The target is a predicted Lrp/AsnC family transcription regulator from Thermococcus, or possibly one domain of it: MEAFLLLVTDARNDDCVLERVLGLPQVFEVHRLYGYYDILARVSVEDPEELSEIQRELLNTGRVLLIETLICAEGAS

The starting binder is an antibody Fv with a heavy and a light chain: VH: QVQLQESGPGLVKPSQTLSLTCSFSGFSLSDILYGVGWIRQPSGKGLEWLAYIRGSGSTFYNPSLKSRLTISKDTSKNQVSLKITSVTAADTAVYFCARMDKKIFDYWGQGTLVTVSS VL: DIQMTQSTSSLSASVGDRVTITCRASQRVGLNLAWYQQKPGKAVKLLIYNTDKLQSGVPSRFSGSGSGTDYTLTISSLQQEDFATYFCQQGNTGTVTFGQGTKLEIK

The two are predicted to dock like this:
Amino acid sequence: MEAFLLLVTDARNDDCVLERVLGLPQVFEVHRLYGYYDILARVSVEDPEELSEIQRELLNTGRVLLIETLICAEGAS
Amino acid sequence: QVQLQESGPGLVKPSQTLSLTCSFSGFSLSDILYGVGWIRQPSGKGLEWLAYIRGSGSTFYNPSLKSRLTISKDTSKNQVSLKITSVTAADTAVYFCARMDKKIFDYWGQGTLVTVSS
Amino acid sequence: DIQMTQSTSSLSASVGDRVTITCRASQRVGLNLAWYQQKPGKAVKLLIYNTDKLQSGVPSRFSGSGSGTDYTLTISSLQQEDFATYFCQQGNTGTVTFGQGTKLEIK
Repeated sequence: MEAFLLLVTDARNDDCVLERVLGLPQVFEVHRLYGYYDILARVSVEDPEELSEIQRELLNTGRVLLIETLICAEGAS
Repeated sequence: QVQLQESGPGLVKPSQTLSLTCSFSGFSLSDILYGVGWIRQPSGKGLEWLAYIRGSGSTFYNPSLKSRLTISKDTSKNQVSLKITSVTAADTAVYFCARMDKKIFDYWGQGTLVTVSS
Repeated sequence: DIQMTQSTSSLSASVGDRVTITCRASQRVGLNLAWYQQKPGKAVKLLIYNTDKLQSGVPSRFSGSGSGTDYTLTISSLQQEDFATYFCQQGNTGTVTFGQGTKLEIK
């Protein structure tokens, strides 16, 4: 199961959050964004519970204000 | 225009410290999404990852070699250095540096041969 | 410690053949799998990242696939310039591991 995570961080260009996202084994693509969202991450997980655990870990940093999760409807290439 | 070039001593005696420098252009380590890593290849053998350093200054080492390795960067000079202590003949290899873009090595140097011989 | 195994060290093929090279991880690496090409006297070249994404400038005859622990690189119609050694790599944060390499030789 693939999903996009759109993160809003407390500080713009929060390198601590970005490094934490890069540290997740389920993350295979990361981009720094300019605009309302600060970080785009693509994740590959086995089930929705694993996705929820990732979201909780990122929110528990205390540096992520919002995570919008977009689950892929079709297999991504 | 991303380019990386390794420089090193060519020949090192056993028990000495091997020092390598990667000079690069076309990107900067001021962006933490980039890093520079070192990979070596003994003659006729596979690739062995040694270490990488990210723009944040975070360092990561091959666990089997960690006690002998030190990686560092000079962001203003666009250089990354690797030191390997207490070298033996097993450290004879071609040494590559490569840009890490997030989690992958997308641009590599041509490599520099280091021979450990008495 | 994630080990990457390319069980075939050498493979012979002819121009025009469809070639498949395999790589197995000792544990799940998800989509964090890359393929590299190495020719003597040339810089190592990234071919495939994120399991199935083609690096810019790489011919479309190269493709990647895989899931769980089993990954493949496919060359749909082998060309003369494709005879090289191919390495898989897992890129989880922290450690990097390469497969042993598969040398693709002219039959």

The site spans helix, strand and loop. The heavy chain faces a helical stretch of the target, where hydrophobic L18 and L22 lie among acidic D15 and E19. The light chain covers the target's loop around P25, the strand residue F28 and an acidic flank that includes E2 and E46. Numbering runs sequentially along each chain and follows no antibody scheme.

All structures and binding effects described here come from computation, not from measurement. Each trial makes one edit to the parent sequence, meaning the best design up to that point, and is judged against it.

Trial 1 changes N to F at light position 32, in CDR-L1. The asparagine hydrogen-bonds to the backbone of target P25 and V27 and rests against target F28. Predicted affinity falls sharply. The variant cannot be placed reliably on the target, so its contacts are unknown, but a phenyl ring cannot supply those hydrogen bonds and may be too bulky.

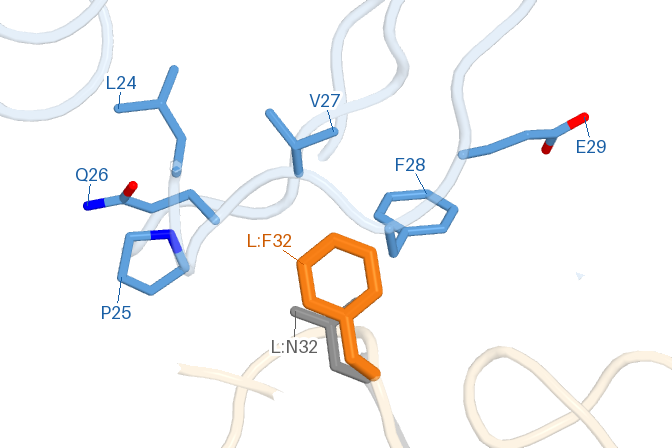
N to F at light position 32, overlaid on the parent's pose, with the old side chain gray, the new one orange and target residues L24 through E29 blue. Here and below, any dashes link polar atoms that lie close in one sampled model; the discussion ignores those that don't recur across predictions.

Trial 2 changes N to Y at light position 50, a CDR-L2 residue that lies against target F28 and hydrogen-bonds to its backbone. The edit is predicted to be severely damaging, and no trustworthy binding geometry emerges. A short amide probably reaches this backbone in a way that the much longer tyrosine cannot.

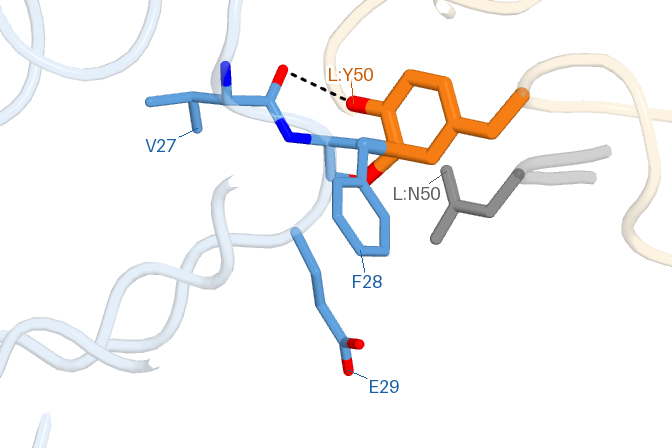
N to Y at light position 50, beside target V27, F28 and E29.

In trial 3 the edit is I to Q at heavy position 32, in CDR-H1, where isoleucine sits against target D15 and L18. Predicted affinity falls steeply. The modelled complex is too uncertain to assign contacts, though a flexible, polar glutamine is plausibly a poor cover for the target's leucine.

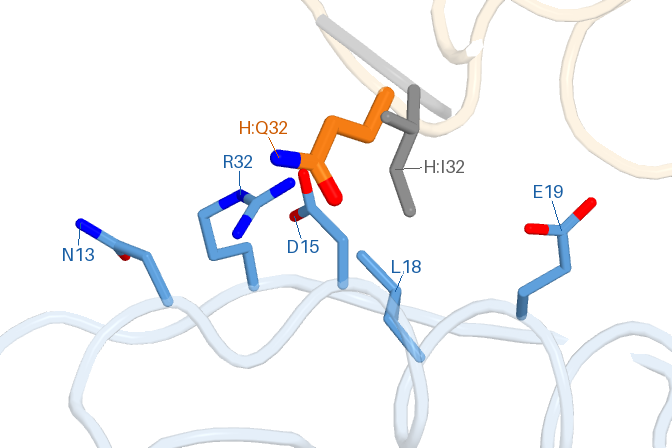
I to Q at heavy position 32, overlaid on the parent's pose near target D15, L18 and E19.

Trial 4 changes R to S at heavy position 54, in CDR-H2. The arginine only grazes target E19 and L22. This edit is predicted to be highly damaging, and the variant's placement is unreliable. Such faint contacts do not explain so large a loss, although the positive charge may matter near the acidic helix.

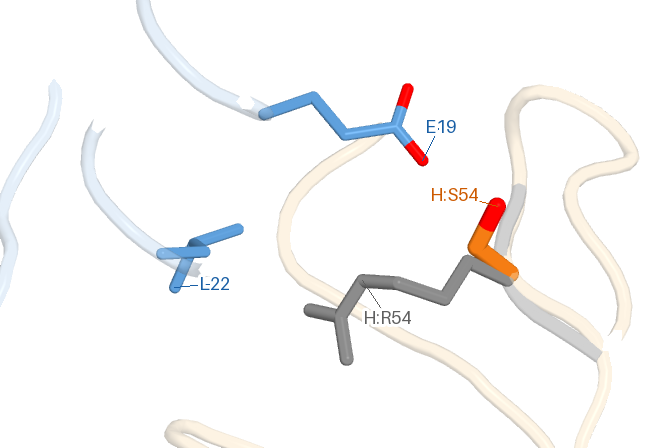
R to S at heavy position 54, overlaid on the parent's pose near target E19 and L22.

Trial 5 changes N to Y at light position 92, in CDR-L3, where asparagine leans on target P25. Predicted affinity rises, and light Y92 enters the parent sequence. Tyrosine meets the same proline. Aromatic rings often stack well on proline, so the gain may come from a better fit to an existing partner.

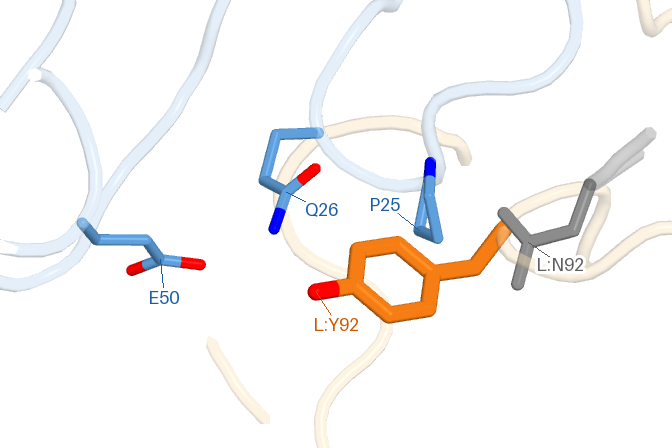
N to Y at light position 92, with target P25, Q26 and E50.

The edit in trial 6 is L to K at light position 31, in CDR-L1. The leucine touches target E2, F28 and S44. Lysine is predicted to be advantageous and is carried forward. It still lies against target F28 and S44, and now forms a salt bridge with target E2. Its hydrocarbon stem seems to do the leucine's job while its charged tip complements the acid.

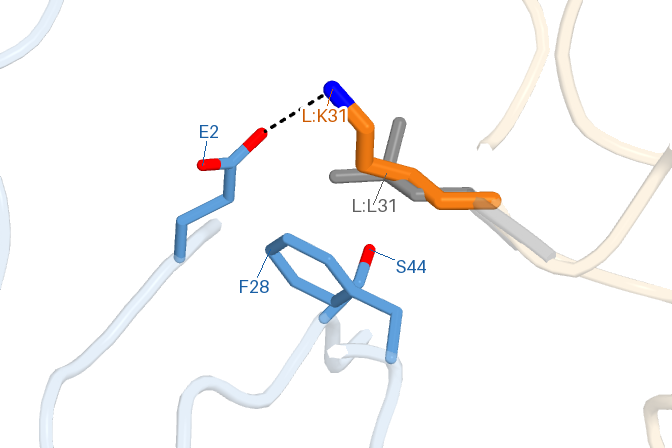
L to K at light position 31, with target E2, F28 and S44.

Trial 7 changes K to V at light position 31, replacing the lysine that pairs with target E2 and touches target F28 and S44. Predicted affinity falls, so lysine stays. Valine reaches only target F28, while light R28 gains a hydrogen bond to the backbone of target S44. That bond apparently cannot make up for the lost charge and reach.

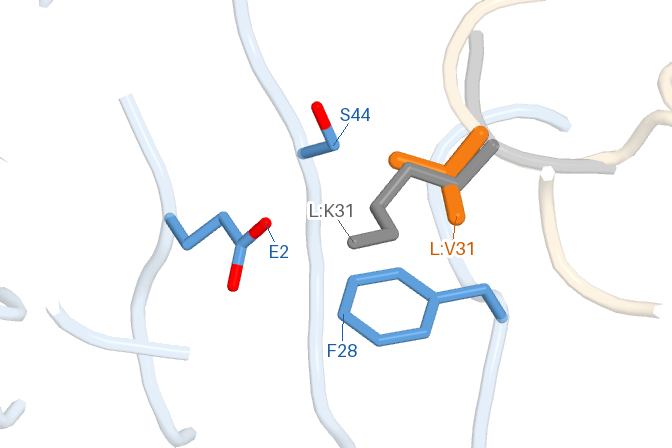
K to V at light position 31, with target E2, F28 and S44.

Trial 8 changes R to N at heavy position 54, whose arginine rests on target L22 in the current parent sequence. The result is a large fall in predicted affinity. Asparagine merely brushes target E19. Elsewhere, heavy K102 leaves target L22, and light N50 loses both its packing and its hydrogen bond with target F28. Losses in both chains suggest that the arginine helps seat the whole Fv.

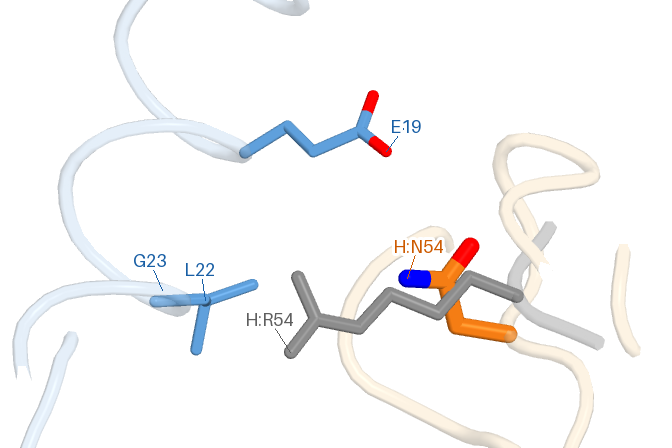
R to N at heavy position 54, near target E19, L22 and G23.

In trial 9 the edit is Y to F at light position 92, where tyrosine lies against target P25. It is predicted to be damaging. Phenylalanine keeps the proline contact, so the contacts leave the difference unexplained. The tyrosine hydroxyl may suit the polar surroundings, although no hydrogen bond to the target is seen for it.

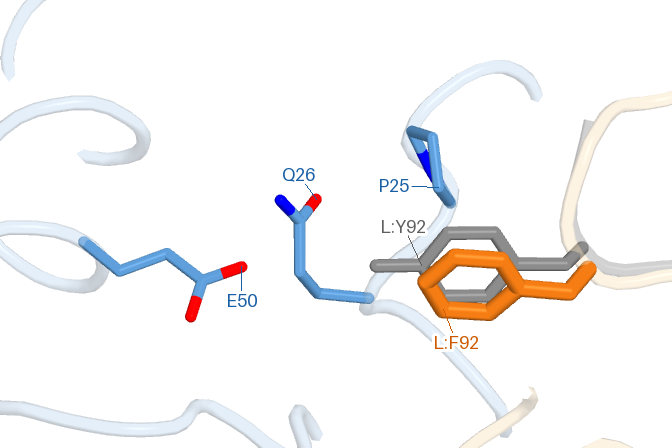
Y to F at light position 92, with target P25, Q26 and E50.

Trial 10 changes K to Q at heavy position 102, in CDR-H3, where lysine sits against target L22 and V30. Predicted affinity rises, and the parent sequence takes on heavy Q102. Glutamine keeps both contacts and hydrogen-bonds to the backbone of target V30, a bond that lysine makes in the starting model but lacks in the immediate parent. Neighbouring heavy K103 also gains a bond to the backbone of target L22. A neutral amide is probably easier than a charge to bury between these hydrophobic residues.

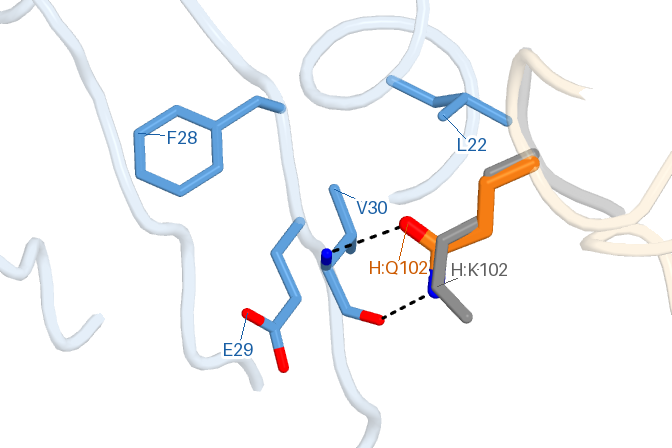
K to Q at heavy position 102, with target L22, F28, E29 and V30.

Trial 11 changes L to F at heavy position 33, a CDR-H1 residue in contact with target L18. Predicted affinity falls. The ring touches target V30 and H31 as well as L18, but heavy I32 loses contact with target E19, and light N50 loses its bond to the backbone of target F28. The extra bulk may shift the Fv enough to cost more than it adds.

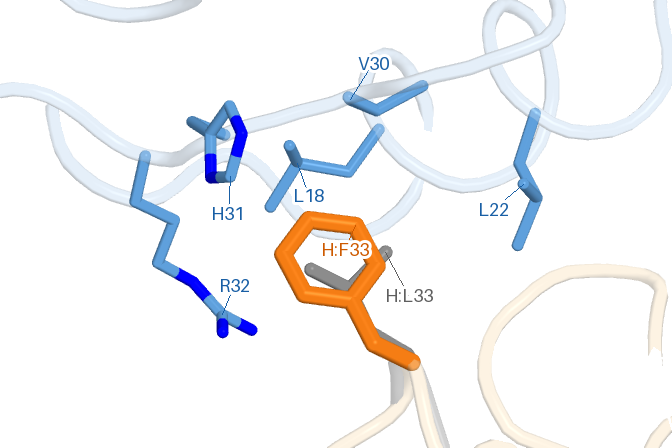
L to F at heavy position 33, among target L18, L22, V30, H31 and R32.

The edit in trial 12 is I to N at heavy position 32, whose isoleucine now lies across target D15, L18 and E19. It is predicted to be strongly damaging. Asparagine trades that packing for a hydrogen bond to target D15. Heavy L33 picks up target L22 and V30, and heavy S56 settles against target E19, while heavy K103 stops packing against target L22. Taken with the glutamine result, this suggests that the position needs a hydrophobic side chain.

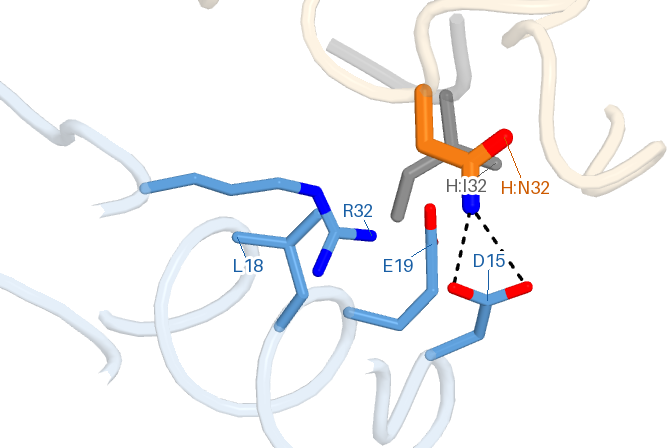
I to N at heavy position 32, with target D15, L18, E19 and R32.

Trial 13 changes R to N at light position 28, in CDR-L1. The arginine lies along target E46 and forms salt bridges with target E46 and E50. Predicted affinity falls markedly. Asparagine manages only a hydrogen bond to target E46, and is probably too short and too weakly attractive to engage both acids.

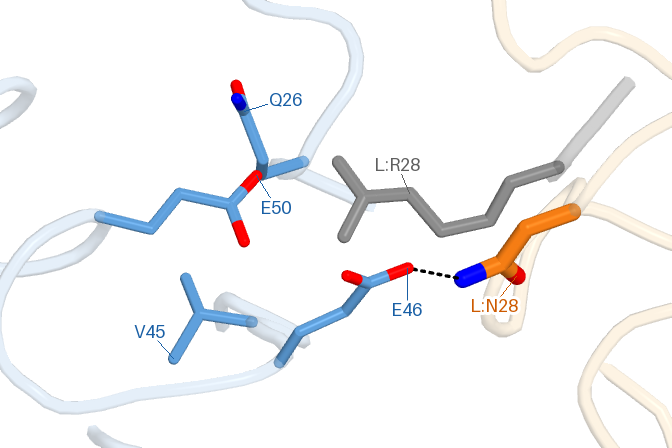
R to N at light position 28, near target Q26, V45, E46 and E50.

Trial 14 changes R to D at light position 28, again replacing the partner of target E46 and E50. Aspartate is predicted to be very damaging. It puts a negative charge close to target E46, and the interface loosens elsewhere: heavy I32 leaves target E19, light K31 leaves target S44, and light N50 loses its bond to target F28. Charge repulsion likely compounds the loss of the salt bridges.

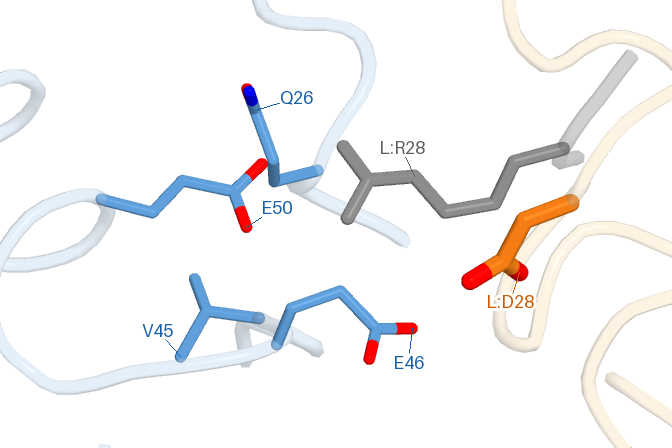
R to D at light position 28, near target Q26, V45, E46 and E50.

In trial 15 the edit is N to H at light position 32, where asparagine bonds to the backbone of target P25 and V27 and touches target F28. Predicted affinity falls a long way. Histidine reproduces all of these interactions, and the only contact lost is between light K31 and target S44, which hardly accounts for the result. As with phenylalanine, a ring may fit poorly in a space suited to a small amide.

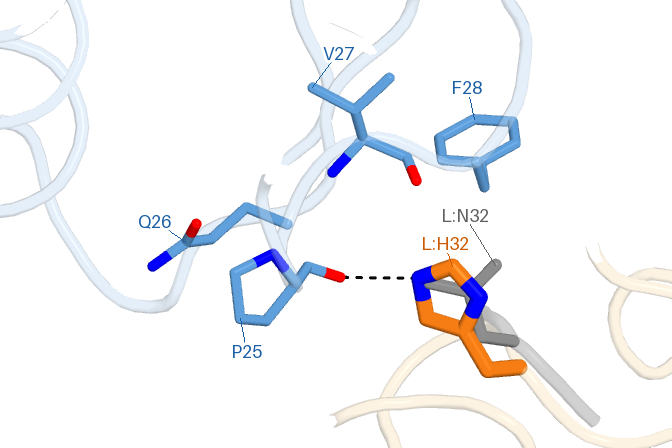
N to H at light position 32, beside target P25, Q26, V27 and F28.

Trial 16 changes R to H at light position 28, the arginine that bridges target E46 and E50. The edit is predicted to be severely damaging. Histidine touches target E46 and hydrogen-bonds to it, but forms neither salt bridge. Since histidine is mostly uncharged at neutral pH, this result, like those for asparagine and aspartate, points to a need for positive charge on a long side chain.

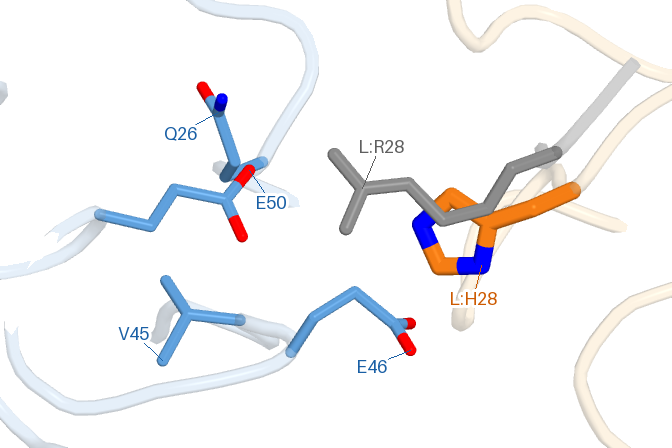
R to H at light position 28, near target Q26, V45, E46 and E50.

Trial 17 changes R to H at heavy position 54, where arginine rests on target L22. Predicted affinity falls sharply, and the variant has no dependable binding mode. Serine, asparagine and histidine all lack arginine's length and full charge, so either property could be the one that matters.

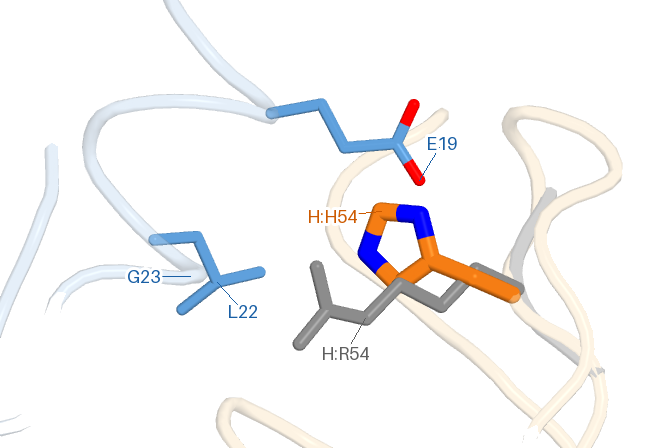
R to H at heavy position 54, overlaid on the parent's pose near target E19, L22 and G23.

Trial 18 changes Y to I at light position 92, the tyrosine on target P25. Isoleucine is predicted to be damaging. It still meets the proline, as light T93 now does too, while heavy I32 loses contact with target E19. With phenylalanine also falling short, hydrophobic contact alone seems insufficient, and the ring and hydroxyl may work together.

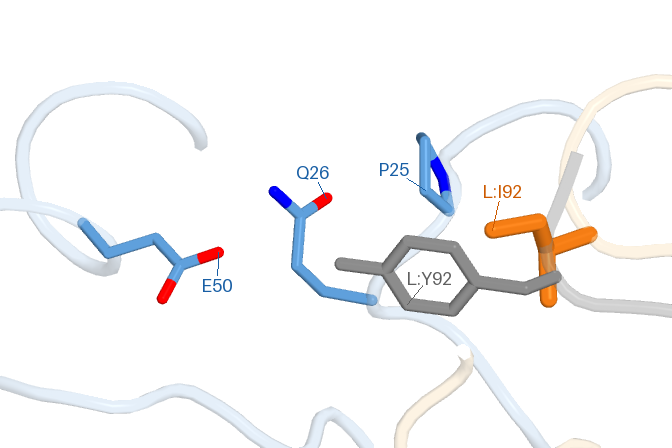
Y to I at light position 92, with target P25, Q26 and E50.

The best design of the series carries N to Y at light position 92, L to K at light position 31 and K to Q at heavy position 102. Its interface is modelled with confidence, and its predicted affinity is far above that of the starting design.

Its sequence is: VH: QVQLQESGPGLVKPSQTLSLTCSFSGFSLSDILYGVGWIRQPSGKGLEWLAYIRGSGSTFYNPSLKSRLTISKDTSKNQVSLKITSVTAADTAVYFCARMDQKIFDYWGQGTLVTVSS VL: DIQMTQSTSSLSASVGDRVTITCRASQRVGKNLAWYQQKPGKAVKLLIYNTDKLQSGVPSRFSGSGSGTDYTLTISSLQQEDFATYFCQQGYTGTVTFGQGTKLEIK

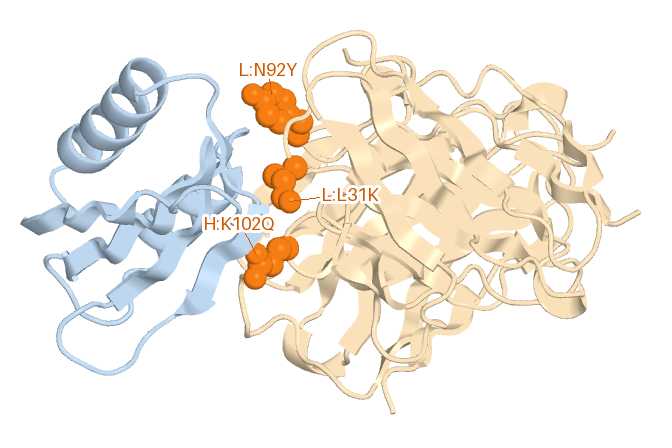
The whole final complex, with the target pale blue, the binder pale orange and the side chains that differ from the start as orange spheres.

Against this target, the predictions favor long, positively charged side chains on the acidic flank: arginine at light 28 for target E46 and E50, and lysine at light 31 for target E2. Along the target's exposed backbone they favor amides, with asparagine at light 32 for target P25 and V27, asparagine at light 50 for target F28, and glutamine at heavy 102 for target V30. Tyrosine at light 92 is the best partner tried for target P25.

On the target's helix, the predictions favor aliphatic residues around L18, namely isoleucine at heavy 32 and leucine at heavy 33, with arginine at heavy 54 beside target L22. Heavy S56 and S58 hydrogen-bond to target E19, and heavy K103 to the backbone of target L22, L24 and V27, although no trial tests alternatives to them.

The predictions argue against rings at light 32, light 50 and heavy 33, polar amides at heavy 32, and shorter, uncharged replacements for light R28, light K31 or heavy R54. An acid facing target E46 is also strongly disfavored. Keeping or adding contacts at one position does not ensure higher predicted affinity, so each edit needs to be judged across the whole interface.